# Tuning a minibinder against a bacterial HXTX phosphoesterase

The surface that this minibinder covered on a bacterial HXTX phosphoesterase combined a floor of strands with a rim of loops and a short stretch of helix. The binder, a helical protein of 74 residues, met it mainly through helix 2, helix 3 and the loop between them.

Target sequence: MPGANGIFVLSEIGGPLGERIRDVQRRFDPKLARETPPHVTLVGSSGVGPIVPSTPVERIRDALKPIADTTPALELPFERPHRFMQTNIVVLPLDPHGPLRRLHDRIARSGLPFARAKFTFTPHATLSFYPTLSRDAFRELLGMRFDEPVRLDRMTVYHTRDPQPAVKLLELPFEGA

Starting binder: SDKELYKLVEKLVDKYIKKYPDKDWEKIKEEAMKEFMKVLYDEAEKRGGLMDEFIFTKAMMHGEYMEKLVKEKQ

The predicted pose of the binder on its target:
Amino acid sequence: MPGANGIFVLSEIGGPLGERIRDVQRRFDPKLARETPPHVTLVGSSGVGPIVPSTPVERIRDALKPIADTTPALELPFERPHRFMQTNIVVLPLDPHGPLRRLHDRIARSGLPFARAKFTFTPHATLSFYPTLSRDAFRELLGMRFDEPVRLDRMTVYHTRDPQPAVKLLELPFEGA
Amino acid sequence: SDKELYKLVEKLVDKYIKKYPDKDWEKIKEEAMKEFMKVLYDEAEKRGGLMDEFIFTKAMMHGEYMEKLVKEKQ
């Protein structure tokens, strides 16, 4: 299978909520818990595709920093845990039509080169990708409640090029009013 | 390749149709997708990088295909 090679824009989930999500990942999908911090993908997996990997970091910074500088930190409610389609993937969905849509669209209109859009923007945080979750594990995940809003206070830009580990290129705090 | 993954989806759907002759279509889809996801997960373990971006993207693409294929067989 062809490997991924693209530049993704994430917002990492810190604080107690981030640690709670990571603890859930550790229980149900320890590989996921080891590989990446809990996050929401702003660009790359749904909506517009990843930034073209040959794009210079300076160009990415010049395009995204003004957006980050004018974006306030977001505090957004998760919807209840949800089974993604017919898979064993369990996610915490976020509203695809609110502040995250507006942020996604600002990034998409930034002038950066993106791979072709393949999917409707579907923002979420992942709890587990584990392919053989037991029925009890699946029910437990779906019954969890995450009532505290997620705080998203920065963009983190990653270049992933399989089989190499993802490399953080930039971290851009949200500094809007 | 995605061509190989599309063929795998077809094979798995046919396998589970034969296994469940009562045509419990939701169970057929669930079992086929579970086995498909195991293949994706095992492949993702061999890679570095953003494992979740690889798995999510392929699951969306091929899950949509599986839904279409099962609907056509109903």
């Amino acid at each position: 299978m062809p490997g991924a090679n693209g530049i993704f824009v994430l917002s990492e989930i810190g604080g107690p909520l981030g640690e709670r999500i990571r603890d859930v990942q550790r229980r149900f999908d320890p590989k996921l818990a080891r590989e990446t911090p809990p996050h929401v993908t702003l660009v790359g997996s749904s909506g517009v595709g990843p930034i073209v990997p040959s794009t210079p970091v300076e160009r990415i910074r010049d395009a995204l920093k003004p957006i980050a500088d004018t974006t306030p930190a977001l505090e957004l409610p998760f919807e209840r845990p949800h089974r993604f389609m017919q898979t064993n993937i369990v996610v915490l969905p976020l509203d695809p039509h609110g502040p995250l849509r507006r942020l996604h669209d600002r990034i998409a209109r930034s002038g950066l080169p993106f791979a072709r859009a393949k999917f409707t923007f579907t923002p979420h945080a992942t709890l587990s990708f584990y392919p053989t979750l037991s029925r009890d594990a699946f029910r437990e995940l779906l019954g969890m409640r995450f009532d505290e809003p997620v705080r998203l206070d920065r963009m983190t830009v990653y270049h992933t090029r399989d089989p190499q580990p993802a490399v953080k290129l930039l971290e851009l705090p949200f500094e809007g009013a | 390749s995605d061509k190989e993954l599309y063929k795998l989806v077809e094979k798995l759907v046919d396998k589970y149709i034969k296994k469940y002759p009562d045509k419990d279509w939701e169970k057929i889809k669930e079992e086929a997708m579970k086995e498909f996801m195991k293949v994706l997960y095992d492949e993702a373990e061999k890679r570095g990088g953003l494992m979740d971006e690889f798995i999510f993207t392929k699951a969306m693409m091929h899950g949509e295909y599986m839904e279409k294929l099962v609907k056509e067989k109903q």

All structures and binding effects described here were computed, and none was measured. Each trial mutated the incumbent, the best binder so far, and was compared with it.

## Helices 2 and 3 against the rim and floor

Trial 1 introduced Lys29Asn + Ala59His + Glu67His, and predicted affinity was lower. Binder Glu67 had hydrogen-bonded to target Gln86, which Lys29 only grazed, while Ala59 lay near target Met85 and Ile89. The variant could not be placed reliably, perhaps because of the lost bond or crowding by His59. The starting design remained the incumbent.

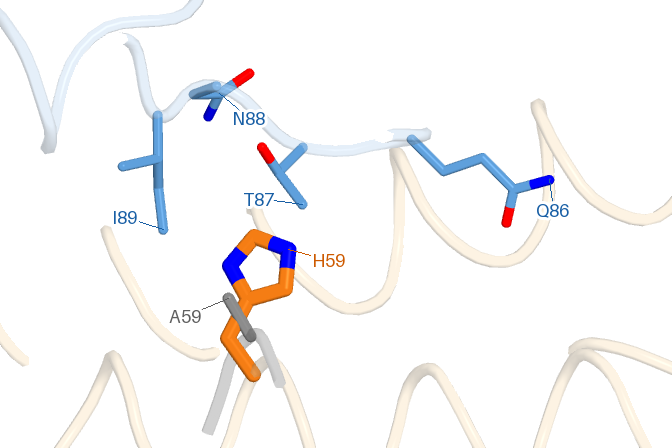
Ala59His beside target Gln86, Thr87 and Ile89, with the old side chain gray, the new one orange and target residues blue. Dashes in these pictures mark polar contacts in a single prediction; only those that persist from model to model count as bonds in the text.

Lys38Asp + Leu40Val + Met51Glu, in trial 2, made predicted binding much weaker and was dropped. Binder Lys38 had rested on target Pro131 and Met51 on target Lys31; Leu40 had no lasting partner. No dependable complex emerged. Short or flexible acids may have been poor substitutes for the nonpolar stretches of lysine and methionine.

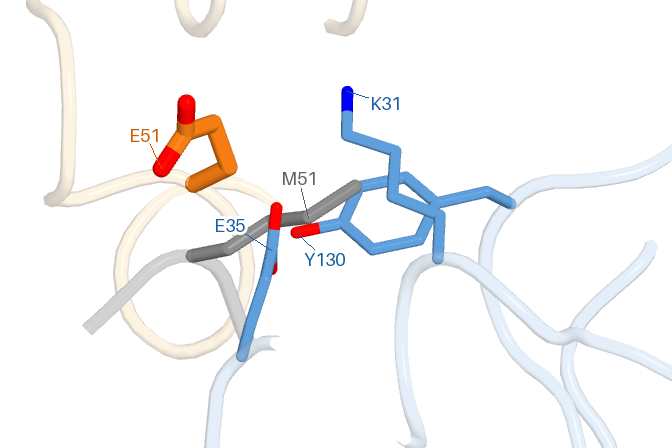
Met51Glu with target Lys31, Glu35 and Tyr130.

In trial 3, Met51Glu + Glu53Asp + Phe56Tyr had a strongly negative predicted effect and was also discarded. Binder Glu53 had lain against target Phe8 and hydrogen-bonded to Thr41 and Ser45, while binder Phe56 nestled among target Phe84, His124 and Phe129. The new binding mode was uncertain. Aspartate may have fallen short of those hydroxyls, although the recurring Met51Glu or tyrosine's added polarity could also have contributed.

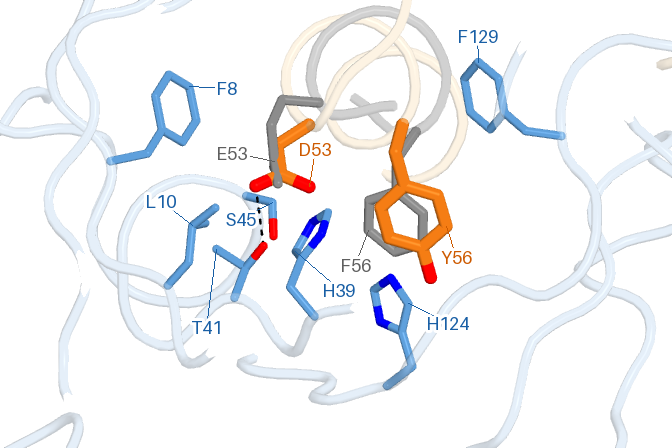
Phe56Tyr and Glu53Asp with target Phe8, Thr41, Ser45, His124 and Phe129.

## The connecting loop and its neighbours

Trial 4 tested Gly49Met + Ala59Gln. The modelled interface deteriorated sharply, so the incumbent stood. Binder Gly49, in the loop, had skimmed target Glu35, Thr160 and the Asp162 loop, and Ala59 had made only slight contact. With no trustworthy placement to inspect, one plausible reading was that these small residues occupied spaces too tight for longer side chains.

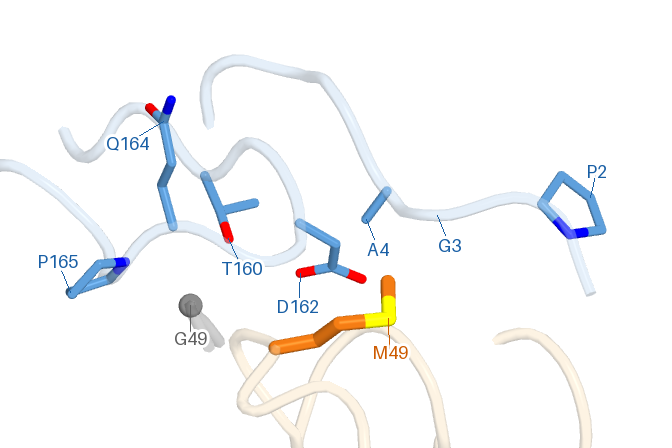
Gly49Met, overlaid on the earlier design's pose, with target Thr160, Asp162, Gln164 and Pro165.

With Lys34Glu + Glu43Tyr + Gly48Arg in trial 5, predicted affinity was higher, and this variant became the incumbent. On helix 2, Glu34 reached target Thr132, whereas the lysine had only brushed Pro131. Tyr43 kept the contact with target Met1 and added packing and a hydrogen bond at the backbone of Gly3. In the loop, Arg48 leaned on target Pro165, which glycine had scarcely reached. Binder Arg47 also gained a hydrogen bond from its backbone to target Lys31. Broader coverage of the rim probably helped, though no single mutation could be credited.

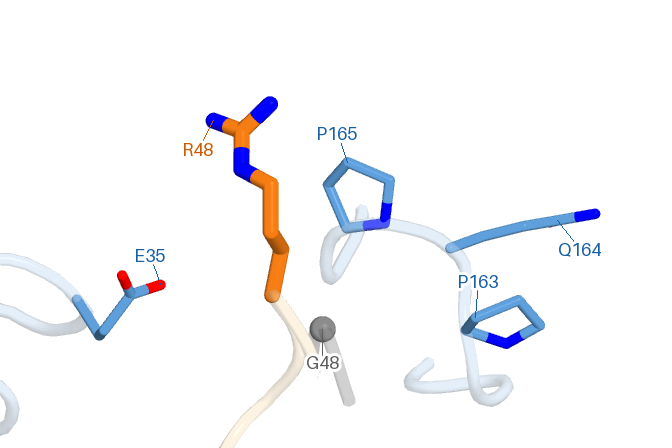
Gly48Arg with target Glu35, Pro163, Gln164 and Pro165.

Trial 6 combined Met33Asn + Leu50His + Glu53Ile, and predicted binding was far weaker. Binder Met33 had covered target Gln86 and Thr87. Leu50 had filled a largely nonpolar pocket lined by target Phe8, Leu10, Thr36, Tyr158, Thr160 and Ala166, and Glu53 had bonded to target His39, Thr41 and Ser45. The variant found no settled position and was rejected. Histidine probably suited the pocket poorly, and an isoleucine side chain cannot form hydrogen bonds.

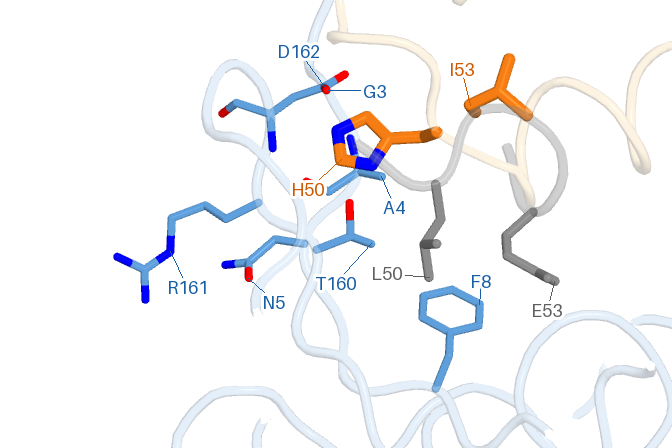
Leu50His and Glu53Ile, superimposed on the earlier pose, with target Ala4, Phe8, Thr160 and Asp162.

Glu34Lys + Arg47Ser + Phe56Ile, in trial 7, left predicted affinity about the same, and the incumbent was kept. Binder Lys34 gave up target Thr132. Ser47 replaced the salt bridge to target Asp162 with a hydrogen bond and preserved its backbone bond to Lys31. Ile56 retained target Phe84 and Phe129 and reached Ile89, but lost Ser45, Phe119 and His124. Neither the arginine nor the aromatic ring seemed essential, although a new salt bridge from binder Glu30 to target Arg83 may have offset losses.

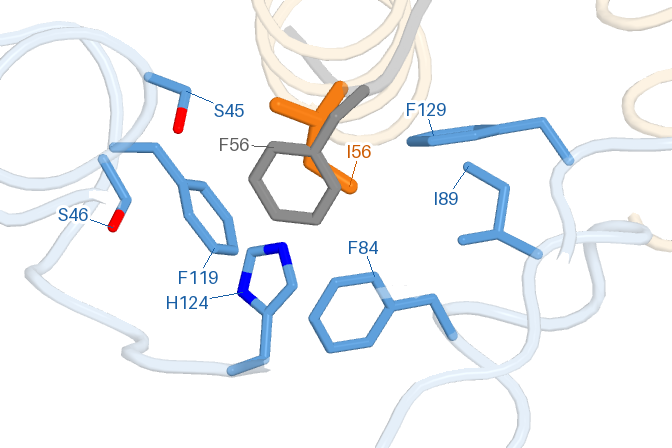
Phe56Ile with target Ser45, Phe84, Ile89, Phe119, His124 and Phe129.

The predicted effect of trial 8, Glu45Pro + Leu50Asn + Asp52Glu, was strongly negative, and the variant was set aside. Binder Glu45 had touched target Lys31, Leu50 had occupied the Phe8 pocket, and Asp52 had bonded to target His39 beside Phe129. The modelled arrangement was unreliable. Proline could have distorted helix 2, asparagine put a polar group where leucine had fitted, and glutamate pushed the acid farther out.

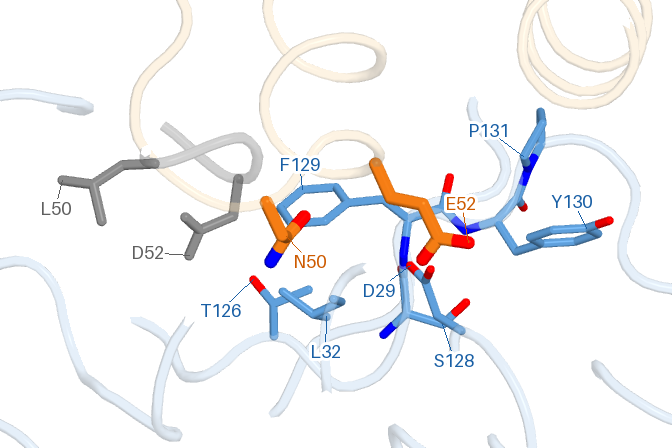
Leu50Asn and Asp52Glu, laid over the earlier pose, with target Asp29, Leu32, Phe129 and Tyr130.

## Around the target's aromatic patches

Trial 9 made Tyr41Trp + Met51Ile. The modelled interface improved, giving a new incumbent. Binder Tyr41 had hydrogen-bonded to target Asp29 and lain along Phe129, Tyr130 and Pro131; Trp41 instead lay against Ile89 and Phe129 and bonded to the Tyr130 backbone. Ile51 let go of target Lys31, Leu32 and Glu35 and made only glancing contacts, while binder Asp52 gained packing and a backbone hydrogen bond with target Tyr130. The benefit may have come from this rearrangement, but the two mutations were not separated.

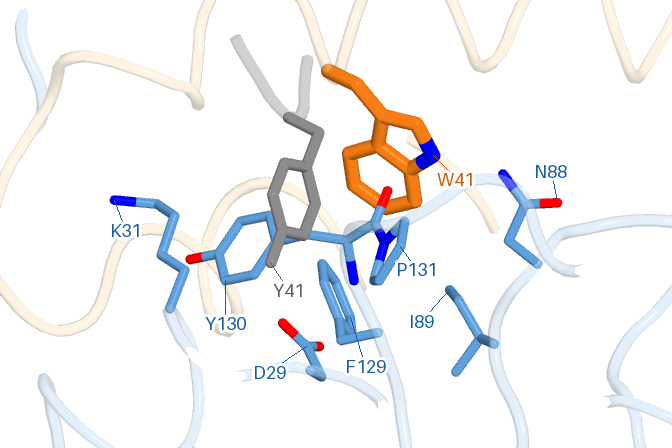
Tyr41Trp with target Asp29, Ile89, Phe129, Tyr130 and Pro131.

Under Gly49Phe + Phe56Met in trial 10, predicted affinity was much lower, and neither mutation was kept. The backbone of binder Gly49 had bonded to target Glu35, and Phe56 had sat among target Ser45, Phe84, His124 and Phe129. No convincing complex was obtained. Because position 56 had accepted isoleucine in trial 7, suspicion fell more on replacing glycine, which can adopt turns that other residues resist.

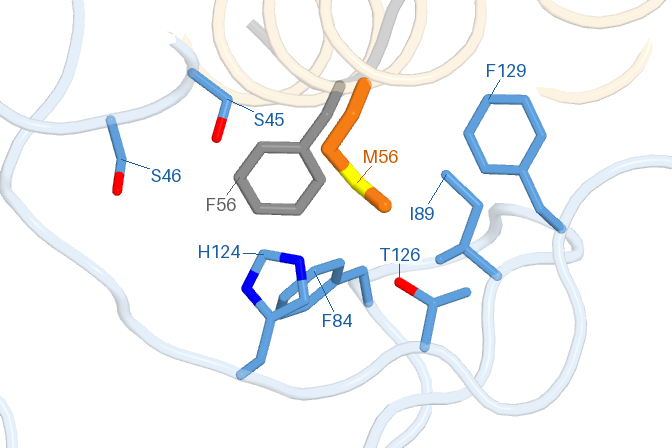
Phe56Met with target Ser45, Phe84, His124 and Phe129.

Trial 11 applied Glu53Lys + Phe54Met + Ile55Glu to helix 3. Predicted binding became far weaker, leaving the incumbent in place. Binder Glu53 had supplied the bonds to target His39, Thr41 and Ser45. Phe54 had covered target Ala4, Asn5, Phe8 and Thr160, and Ile55 had touched target Met1 and Phe129. The variant's placement was doubtful, plausibly because lysine cannot accept hydrogen bonds as a carboxylate does and Glu55 brought charge against nonpolar partners.

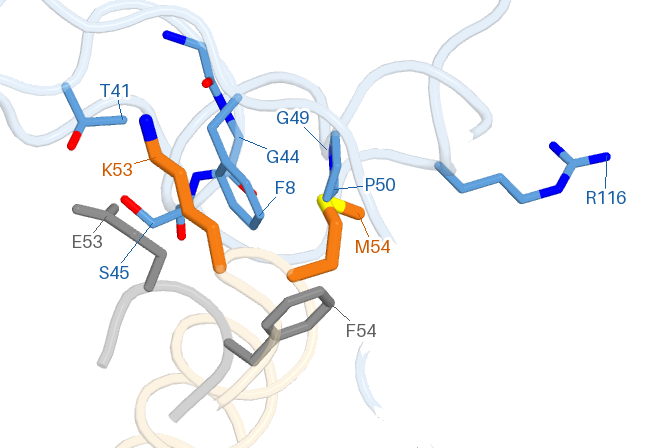
Glu53Lys and Phe54Met, overlaid on the earlier pose, with target Phe8, Thr41, Gly44 and Ser45.

In trial 12, Leu50Ala + Phe54Leu caused the modelled interface to deteriorate greatly, and the pair was abandoned. Both original binder residues had pressed against target Phe8 and Thr160. The variant lacked a well-defined binding mode. Since the replacements were nonpolar but smaller, the result suggested that this region needed volume as well as hydrophobicity.

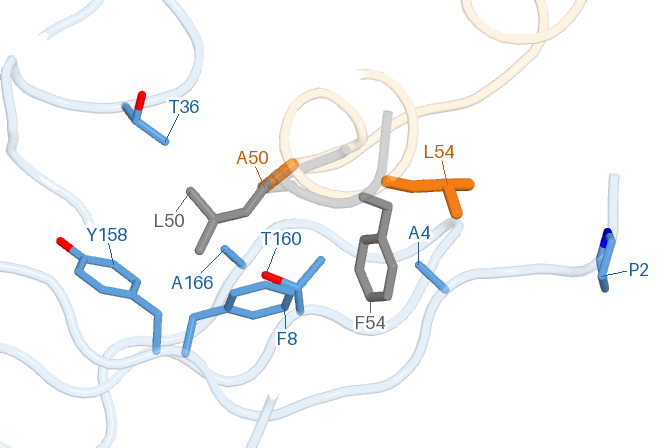
Leu50Ala and Phe54Leu with target Ala4, Phe8, Thr36, Tyr158 and Thr160.

Glu30Gln + Asp52Glu + Met60Phe followed in trial 13, with a large negative predicted effect; the incumbent stayed. Binder Glu30 had only skirted target Gln86. Asp52 had fitted against target Phe129 and Tyr130, and Met60 against target Phe84, Met85 and Phe119. No secure placement resulted. A rigid ring may have fitted less well than pliable methionine, but Asp52Glu, shared with trial 8, was another candidate.

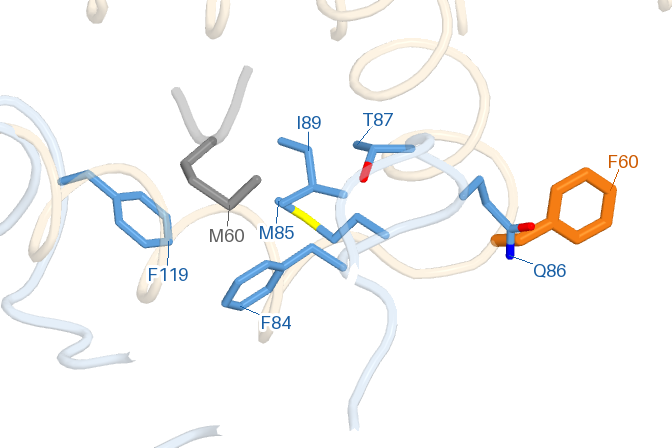
Met60Phe, superimposed on the earlier pose, with target Phe84, Met85, Ile89 and Phe119.

## Helix 2 beside the target's Asn88 loop

Trial 14 brought Tyr20Asn + Trp41Tyr + Met66Ile. Predicted binding was stronger, and the variant took over as incumbent. Binder positions 20 and 66 had no sustained target contact before or after. The restored Tyr41 kept target Phe129 but exchanged tryptophan's contacts with Ile89 and Tyr130 for packing on Asn88 and a hydrogen bond to its backbone, a different seat from the original one near Asp29. Binder Ala44 also gained a backbone bond to target Lys31. These contacts did not establish which mutation helped.

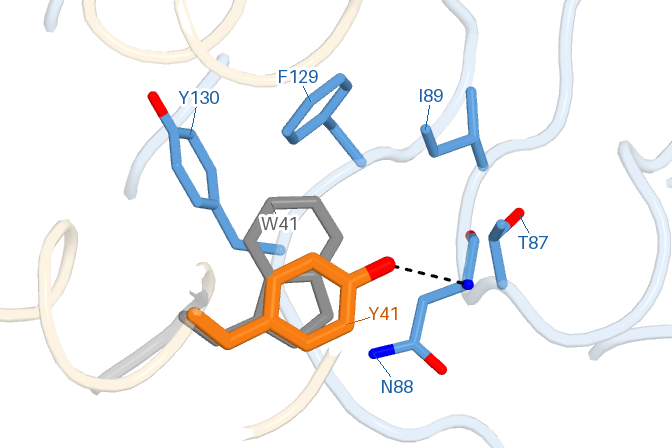
Trp41Tyr with target Asn88, Ile89, Phe129 and Tyr130.

For Asp2Asn + Met33Ser + Tyr41His, in trial 15, predicted affinity was far lower, and the incumbent was retained. Binder Asp2 had lain just within reach of target Lys118, Met33 had rested on target Gln86, and Tyr41 had spanned target Asn88 and Phe129. The complex could not be modelled with confidence. Shorter, more polar residues at 33 and 41 may have loosened helix 2 from the rim.

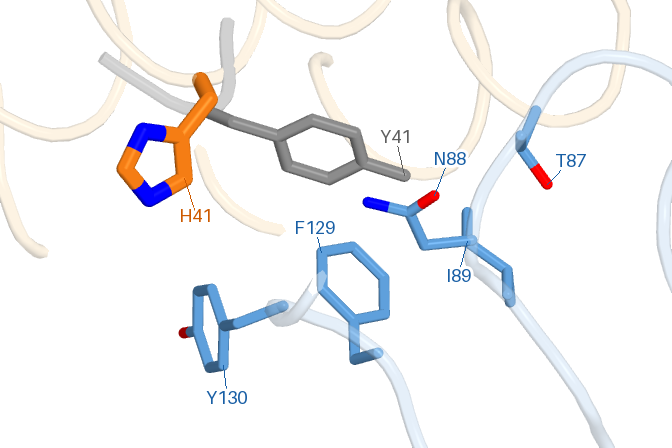
Tyr41His, laid over the earlier pose, with target Thr87, Asn88, Phe129 and Tyr130.

## What the target favors

The best design came from trial 14. It carried Tyr20Asn + Lys34Glu + Glu43Tyr + Gly48Arg + Met51Ile + Met66Ile, and its predicted binding was far stronger than the starting design's, with a confidently modelled interface.

Final binder: SDKELYKLVEKLVDKYIKKNPDKDWEKIKEEAMEEFMKVLYDYAEKRRGLIDEFIFTKAMMHGEYIEKLVKEKQ

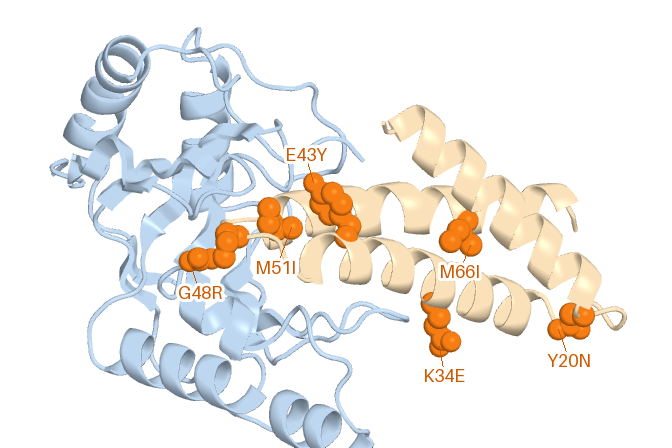
The final complex, with the target pale blue, the binder pale orange and side chains that differ from the start as orange spheres.

Because mutations always came in groups, preferences at single positions were inferred. At the core, the predictions favored binder Leu50 and Phe54 as substantial nonpolar side chains against target Phe8, with Glu53 reaching target His39, Thr41 and Ser45. They also favored glycine at 49, aspartate at 52, and nonpolar residues at 55, 56 and 60 facing the target's Phe84, Phe119 and Phe129.

Along the rim, they favored a large hydrogen-bonding aromatic at binder position 41 and methionine at 33. Binder Tyr43 covered the target's N-terminus, and Arg48 ended up salt-bridged to target Glu35. Binder position 47 appeared more forgiving.

The predictions argued against enlarging binder Gly49, shrinking Leu50 or making it polar, putting glutamate at 51, 52 or 55, and changing the reach or charge of Glu53.